# Fitting a minibinder to an NAD(P)-binding domain

The target is an NAD(P)-binding domain-containing protein from Subsaximicrobium wynnwilliamsii, possibly just one domain of it. Its binding site combines an exposed strand, a helix near the C-terminus and, to one side, a helix bearing both positive and negative charges.

Target sequence: MLTFKIVENRKEKNIKRIISLSGGGLPFPEKDKPKFADKLIRTIMKIVVPKILNDAIKHHEILKSSGLNWTIVRGPRLTNDAKTGTYRVGWVGVNAGMKVSRADLADFILSQVDDEKFNFQMPFVSI

Starting 64-residue minibinder: SAAQYAEMVTILAQWRAATTGEDKLAAAARFNDLITKVPPGVYIRTEQDEEDPDRVRLDIIKRA

The two are predicted to dock like this:
Amino acid sequence: MLTFKIVENRKEKNIKRIISLSGGGLPFPEKDKPKFADKLIRTIMKIVVPKILNDAIKHHEILKSSGLNWTIVRGPRLTNDAKTGTYRVGWVGVNAGMKVSRADLADFILSQVDDEKFNFQMPFVSI
Amino acid sequence: SAAQYAEMVTILAQWRAATTGEDKLAAAARFNDLITKVPPGVYIRTEQDEEDPDRVRLDIIKRA
């Protein structure tokens, strides 16, 4: 449902840019250098939560074909720690840690509204 | 303004922490109400899963 409705509305008038969210289970092979643990987690997700992973994959495919400026922000385990403003931005297995606060993730997401550095990419945000 | 930006960060963090679809949709509505005070045509679009109403996708959209 989610991905299908977004596809039907992607032709909405006047959309310039979309910023969406996912987790590290969604692969970005162009930049990711997944380690053994990352590969294990992705395999487990395919078995245990295939609907969630498949929805994320379909959403990415739809965005790729949409003609819209998109960024998919990914992160690891979320915490409720206070915003630090000092998080890392990389890829799975590249300049990446094991957690990020919801506040720091939100700060990065909002920064992407007017920053096109990661157009057509899937940065991974962590501390 | 810095105060408005901080409030937007807080609301998005609350959205990420919410566990029910109801709370996620409420946070999205609060964000969209706040954005009427900040220029450039930014809003949150939500889609709720038919099979699991607690799964809500959020996209942040910027209009031209």

The binder lays its first helix against the target helix running from R102 to D114, and pairs its second strand with the target strand around K16 to I19. Each step below makes one edit to the current lead, the best design so far. Every structure and every effect on binding comes from a computational prediction of the complex, with nothing measured in the lab.

## The paired strand and its tail

The first step, A64N at the binder's C-terminus, ranks worse than the starting design. A64 makes a backbone hydrogen bond with target N14. Asparagine could in principle offer the same bond, but the variant cannot be placed reliably on the target, so the cause remains unclear. Alanine stays.

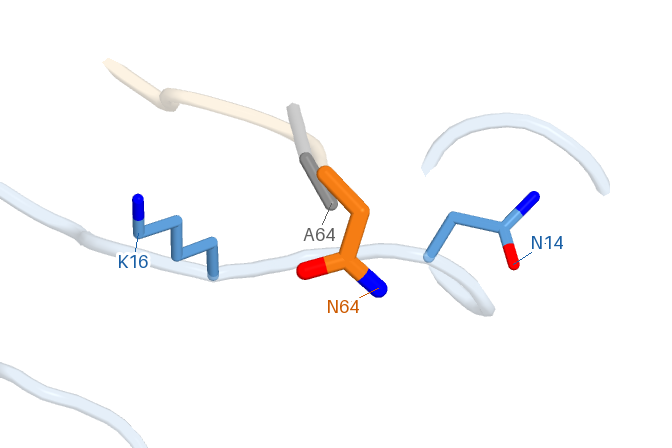
A64N beside target N14 and K16, with the old side chain in gray, the new one in orange and target residues in blue. In every panel, a dashed line is a polar contact in that particular model; the text counts only contacts that most of the models share.

I60Y, in the binder's second strand, ranks far lower. The isoleucine pairs its backbone with target I19 and rests its side chain against target I109. With tyrosine, the prediction settles on no dependable arrangement. A long ring with a polar tip probably fits poorly in a space suited to a compact hydrophobic group.

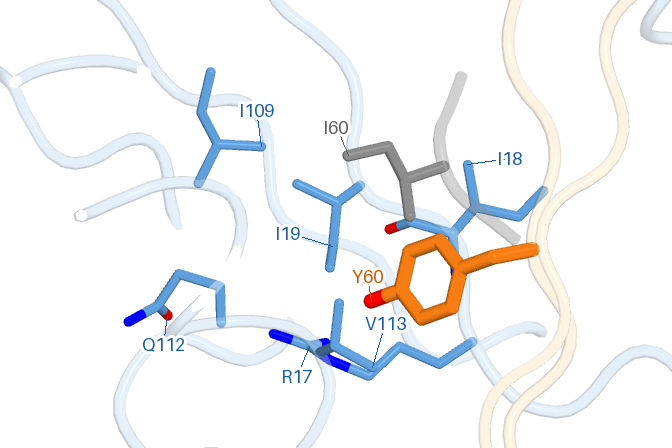
I60Y laid onto the earlier design's pose, among target R17, I18, I19, I109, Q112 and V113.

## The hairpin loop and the first helix

D49M, in the loop between the binder's strands, is predicted to destabilize the complex severely. D49 forms a salt bridge with target K51, although it also lies near the negative target D55. Methionine removes both the attraction and the repulsion, and the binder's placement becomes uncertain. The salt bridge seems to be worth more than the nearby like charge costs.

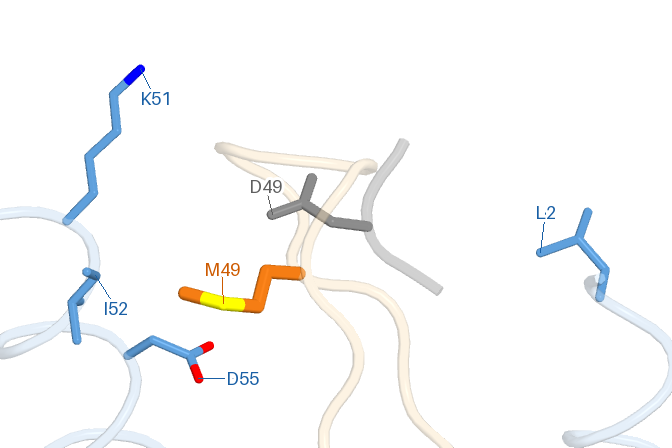
D49M with target L2, K51, I52 and D55.

R16L, in the first helix, is predicted to boost binding greatly. Arginine lies against target L78 and R102, with a hydrogen bond from its backbone to R102. Leucine keeps both interactions with R102 and trades L78 for target L105. Meanwhile, binder L12 shifts from target L110 to I109, and binder I60 loses touch with I109.

A likely explanation is that leucine suits the hydrophobic surface here and avoids putting another positive charge next to R102. The R16L design becomes the current lead.

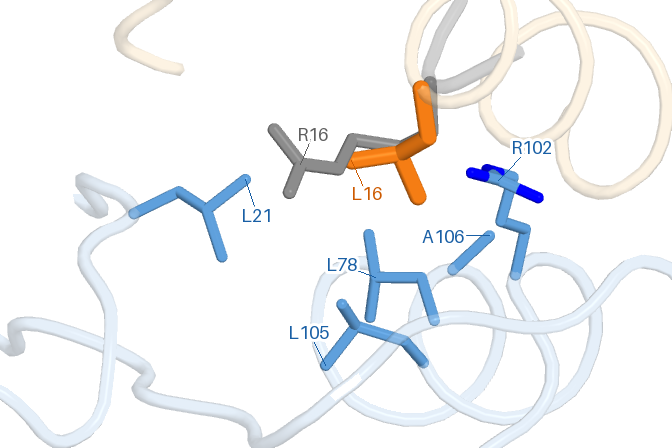
R16L surrounded by target L21, L78, R102, L105 and A106.

## Across the hairpin

Y43I, in the binder's first strand, ranks lower than this new lead. The tyrosine hydrogen bonds to target E12 in the starting design, but in the current lead it only grazes target I15. Isoleucine makes no lasting contact, and gains elsewhere, including binder K62 against target V113, do not compensate. The contacts do little to explain this loss.

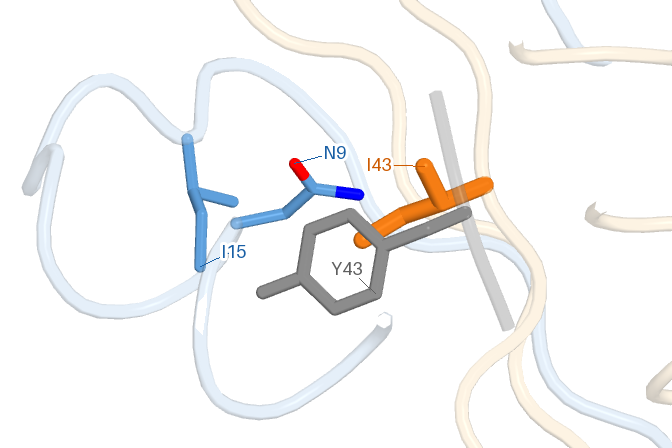
Y43I near target N9 and I15.

Back in the loop, D49E is computed to be unfavorable. Glutamate keeps the salt bridge to target K51 and stays close to target D55, so the partners are unchanged. Its extra methylene may add flexibility or suit the loop's shape less well. Together with the methionine result, this suggests that both the charge and the short length of aspartate matter.

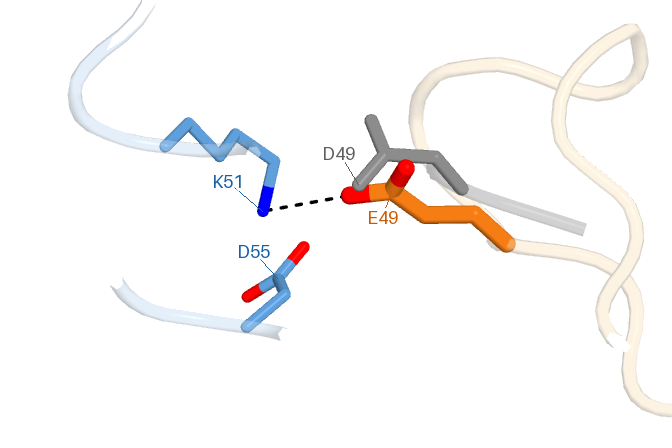
D49E with target K51 and D55.

In the second strand, I60R ranks far worse. The lead's isoleucine both pairs with the backbone of target I19 and nestles against that residue, whereas the arginine variant has no trustworthy docked position. Burying a charge among hydrophobic residues is costly. Like tyrosine, arginine is also larger and more polar than isoleucine, which may be their shared problem.

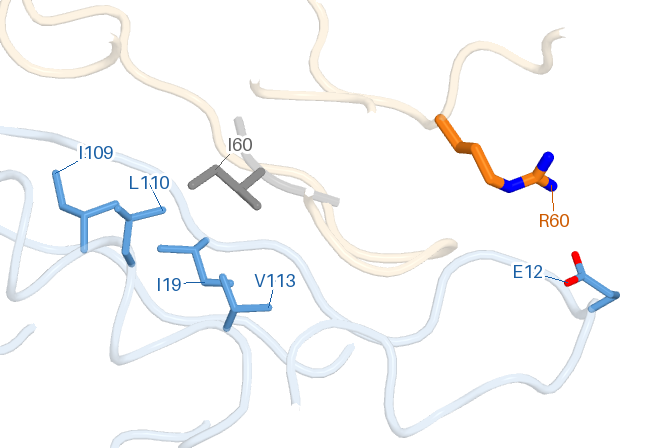
I60R overlaid on the earlier design's pose, with target E12, I19, I109, L110 and V113.

R45P, in the first strand, is predicted to diminish binding sharply. R45 has no stable target partner in the current lead, and proline merely brushes target I6. Contacts also shift along the binder's first helix, where L12 moves from target I109 to L110 and A17 leaves target R102. Proline lacks a backbone NH and restricts the chain's geometry, so it may distort the hairpin and change how the whole binder sits.

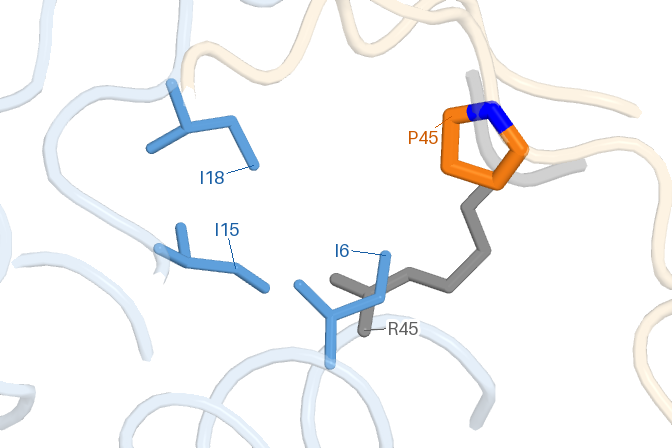
R45P alongside target I6, I15 and I18.

## Where the strand meets the target helix

K62R, near the end of the second strand, leaves the ranking about the same. Lysine makes backbone hydrogen bonds with target K16 and R17 and a salt bridge with target D114. Arginine keeps these, adding a salt bridge to target E116 and a hydrogen bond to the backbone of target V113.

However, it also presses against the positive R17, and binder I61 loses contact with target I18. The gains and costs plausibly cancel, and the lead keeps lysine.

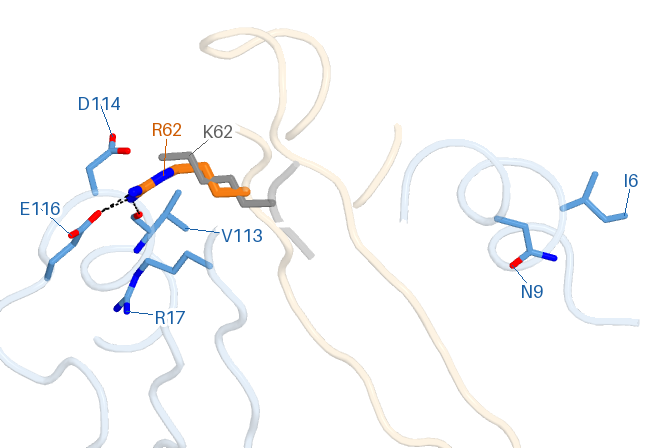
K62R with target I6, N9, R17, V113, D114 and E116.

At the same position, K62N ranks far lower. Asparagine preserves the backbone pairing, touches target V113 and hydrogen bonds to its backbone, but the salt bridge to target D114 is gone. Some contacts along the first helix rearrange too. Since lysine and arginine perform alike and both reach D114, the missing positive charge is the likeliest cause.

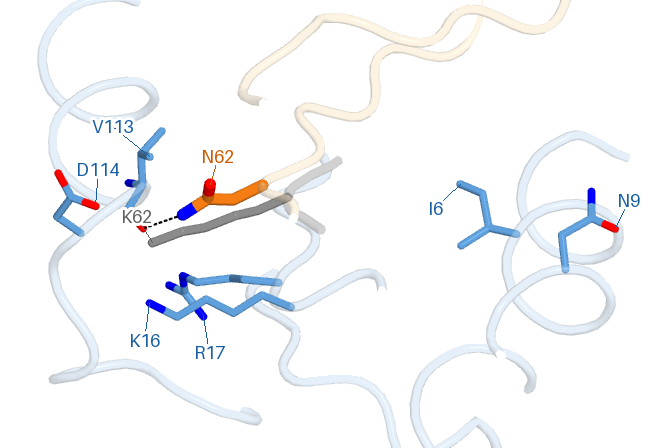
K62N with target I6, N9, K16, R17, V113 and D114.

## The helix face and the charged patch

L16V, in the first helix, is computed to be unfavorable. Valine still touches target R102, but loses leucine's backbone hydrogen bond to it and the contact with target L105. Binder A13 and A17 also come away from R102. Hydrophobicity alone is apparently not enough, as valine has a shorter reach and its branching near the backbone is less comfortable in a helix.

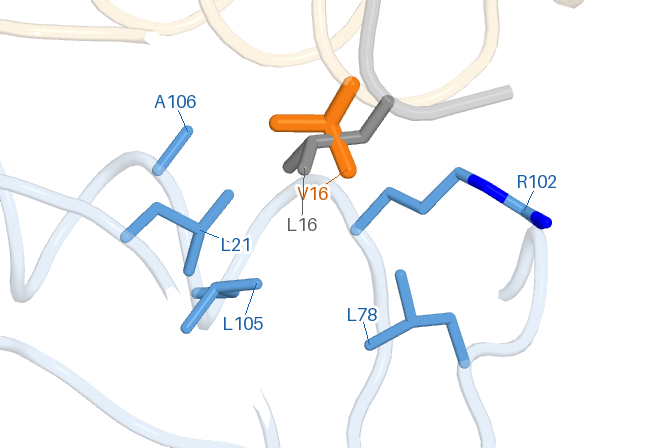
L16V amid target L21, L78, R102, L105 and A106.

In the hairpin loop, R55G is predicted to destabilize the complex. Binder R55 forms a salt bridge with target D55 and leans on target I52, while sitting near the positive target K51. Glycine gives up all of this and probably loosens the loop. As at binder position 49, a charged residue appears useful even with a like charge close by.

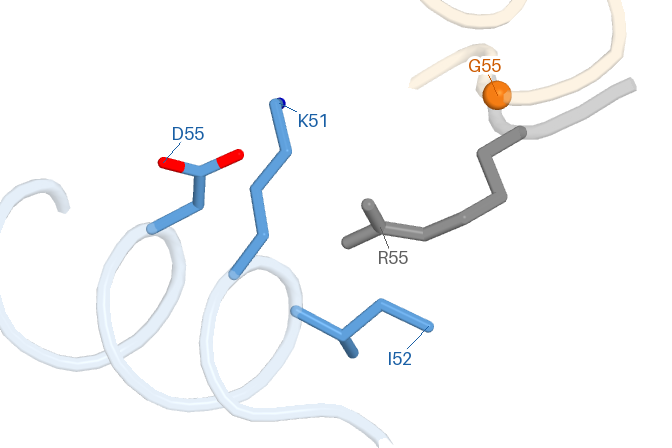
R55G opposite target K51, I52 and D55.

L12N, in the middle of the first helix, ranks far worse. Leucine fits against target A106 and I109. Asparagine stays on A106 and adds a hydrogen bond to its backbone, but no longer reaches I109. That bond probably cannot repay the lost hydrophobic contact and the cost of taking an amide out of water.

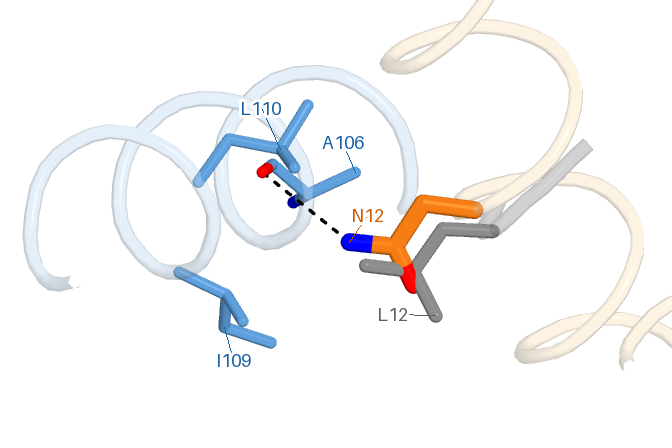
L12N facing target A106, I109 and L110.

A2T, at the start of that helix, is computed to be neutral. Neither alanine nor threonine engages the target consistently. Further along, binder M8 and L12 pick up target L110 and binder V9 meets target D107, while binder A17 loses target R102. These shifts bring no clear benefit, and the edit is not kept.

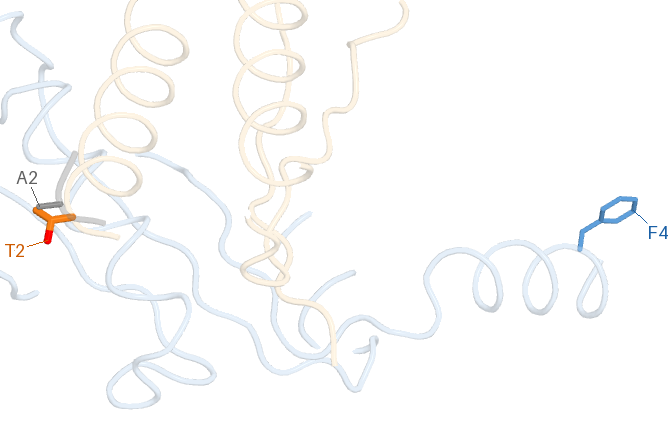
A2T shown with target F4.

A13E, on the helix's target-facing side, ranks lower. Both alanine and glutamate sit against target R102 and A103, and no salt bridge to R102 appears despite the opposite charges. No contact is lost, so the reason is uncertain. The helices may simply approach too closely here for a larger, charged side chain.

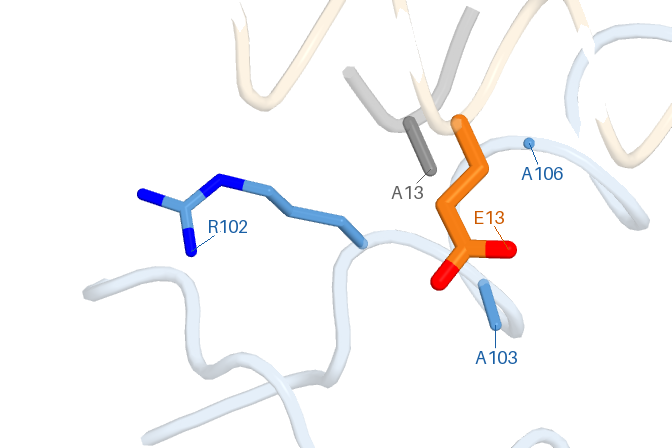
A13E next to target R102, A103 and A106.

## The rim of the interface

P39Y, in the loop leading into the binder's first strand, is predicted to boost binding strongly. Proline has no persistent contact with the target, whereas tyrosine lies against target V113 and D114. Binder I60 now touches V113 as well, binder K62 hydrogen bonds to that residue's backbone, and binder M8 meets target L110.

The broad ring seems to cover the end of the target helix and help its neighbors settle, although freeing the loop from proline could also contribute. P39Y joins R16L in the current lead.

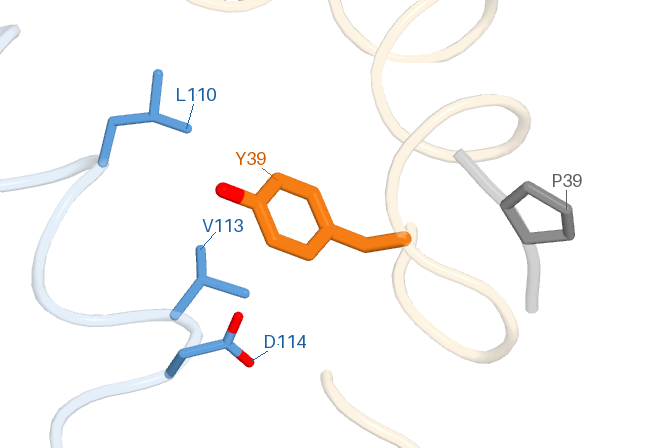
P39Y with the old binder laid onto the new pose, beside target L110, V113 and D114.

E47R, in the first strand, ranks about level with that lead. Glutamate touches target M1 and L2 and hydrogen bonds to the L2 backbone, while arginine finds no regular partner. Losing these contacts with so little effect suggests that the target's N-terminus contributes little. Glutamate is retained.

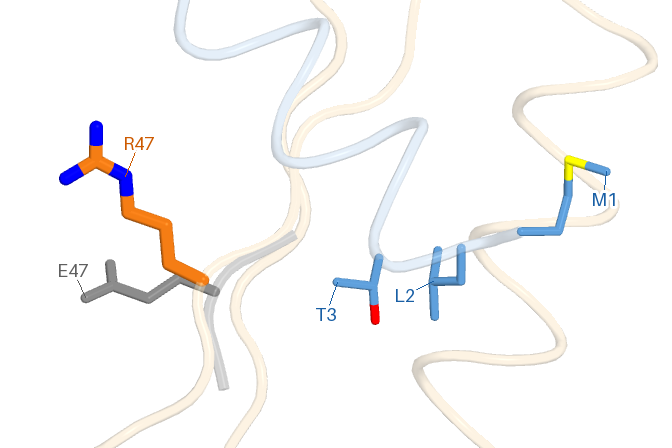
E47R near target M1, L2 and T3.

## What this target wants from a binder

The best design overall carries R16L and P39Y. It ranks far better than the start, and its interface is predicted with confidence.

Final sequence: SAAQYAEMVTILAQWLAATTGEDKLAAAARFNDLITKVYPGVYIRTEQDEEDPDRVRLDIIKRA

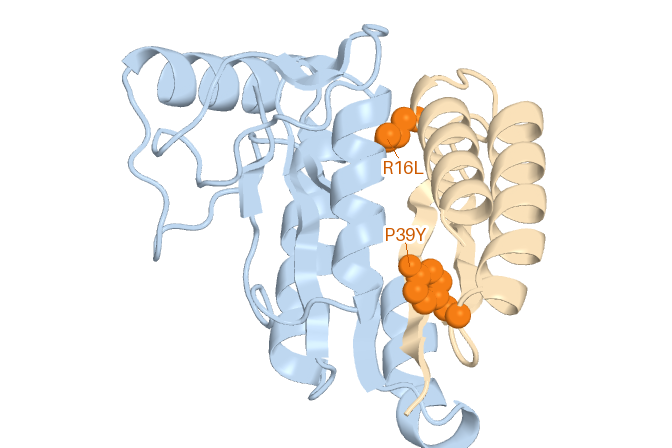
The whole final complex, with the target in pale blue, the binder in pale orange and the side chains changed by R16L and P39Y as orange spheres.

The predictions favor well-fitted hydrophobic cover along the target helix from R102 to D114. At one end, leucine at binder position 16 reaches target L105 and outranks both arginine and valine. In the middle, position 12 prefers leucine to a polar amide, and position 13 prefers a small alanine to glutamate. At the other end, tyrosine at position 39 extends the interface over target V113 and D114.

Along the paired strand, they favor a compact hydrophobic isoleucine at binder position 60 and a positive charge at 62, where either lysine or arginine can meet target D114. In the hairpin loop, they favor complementary charges, with a short aspartate at 49 for target K51 and an arginine at 55 for target D55.

The changes predicted to cost the most are large polar side chains at binder position 60, asparagine at 12, loss of charge at 49 or 62, and proline at 45 in the first strand. Binder Y43 and A64 also outrank their tested replacements, for less obvious reasons, while positions 2 and 47 tolerate the edits tried. In these models, a new hydrogen bond does not make up for losing a central hydrophobic contact or a well-placed salt bridge.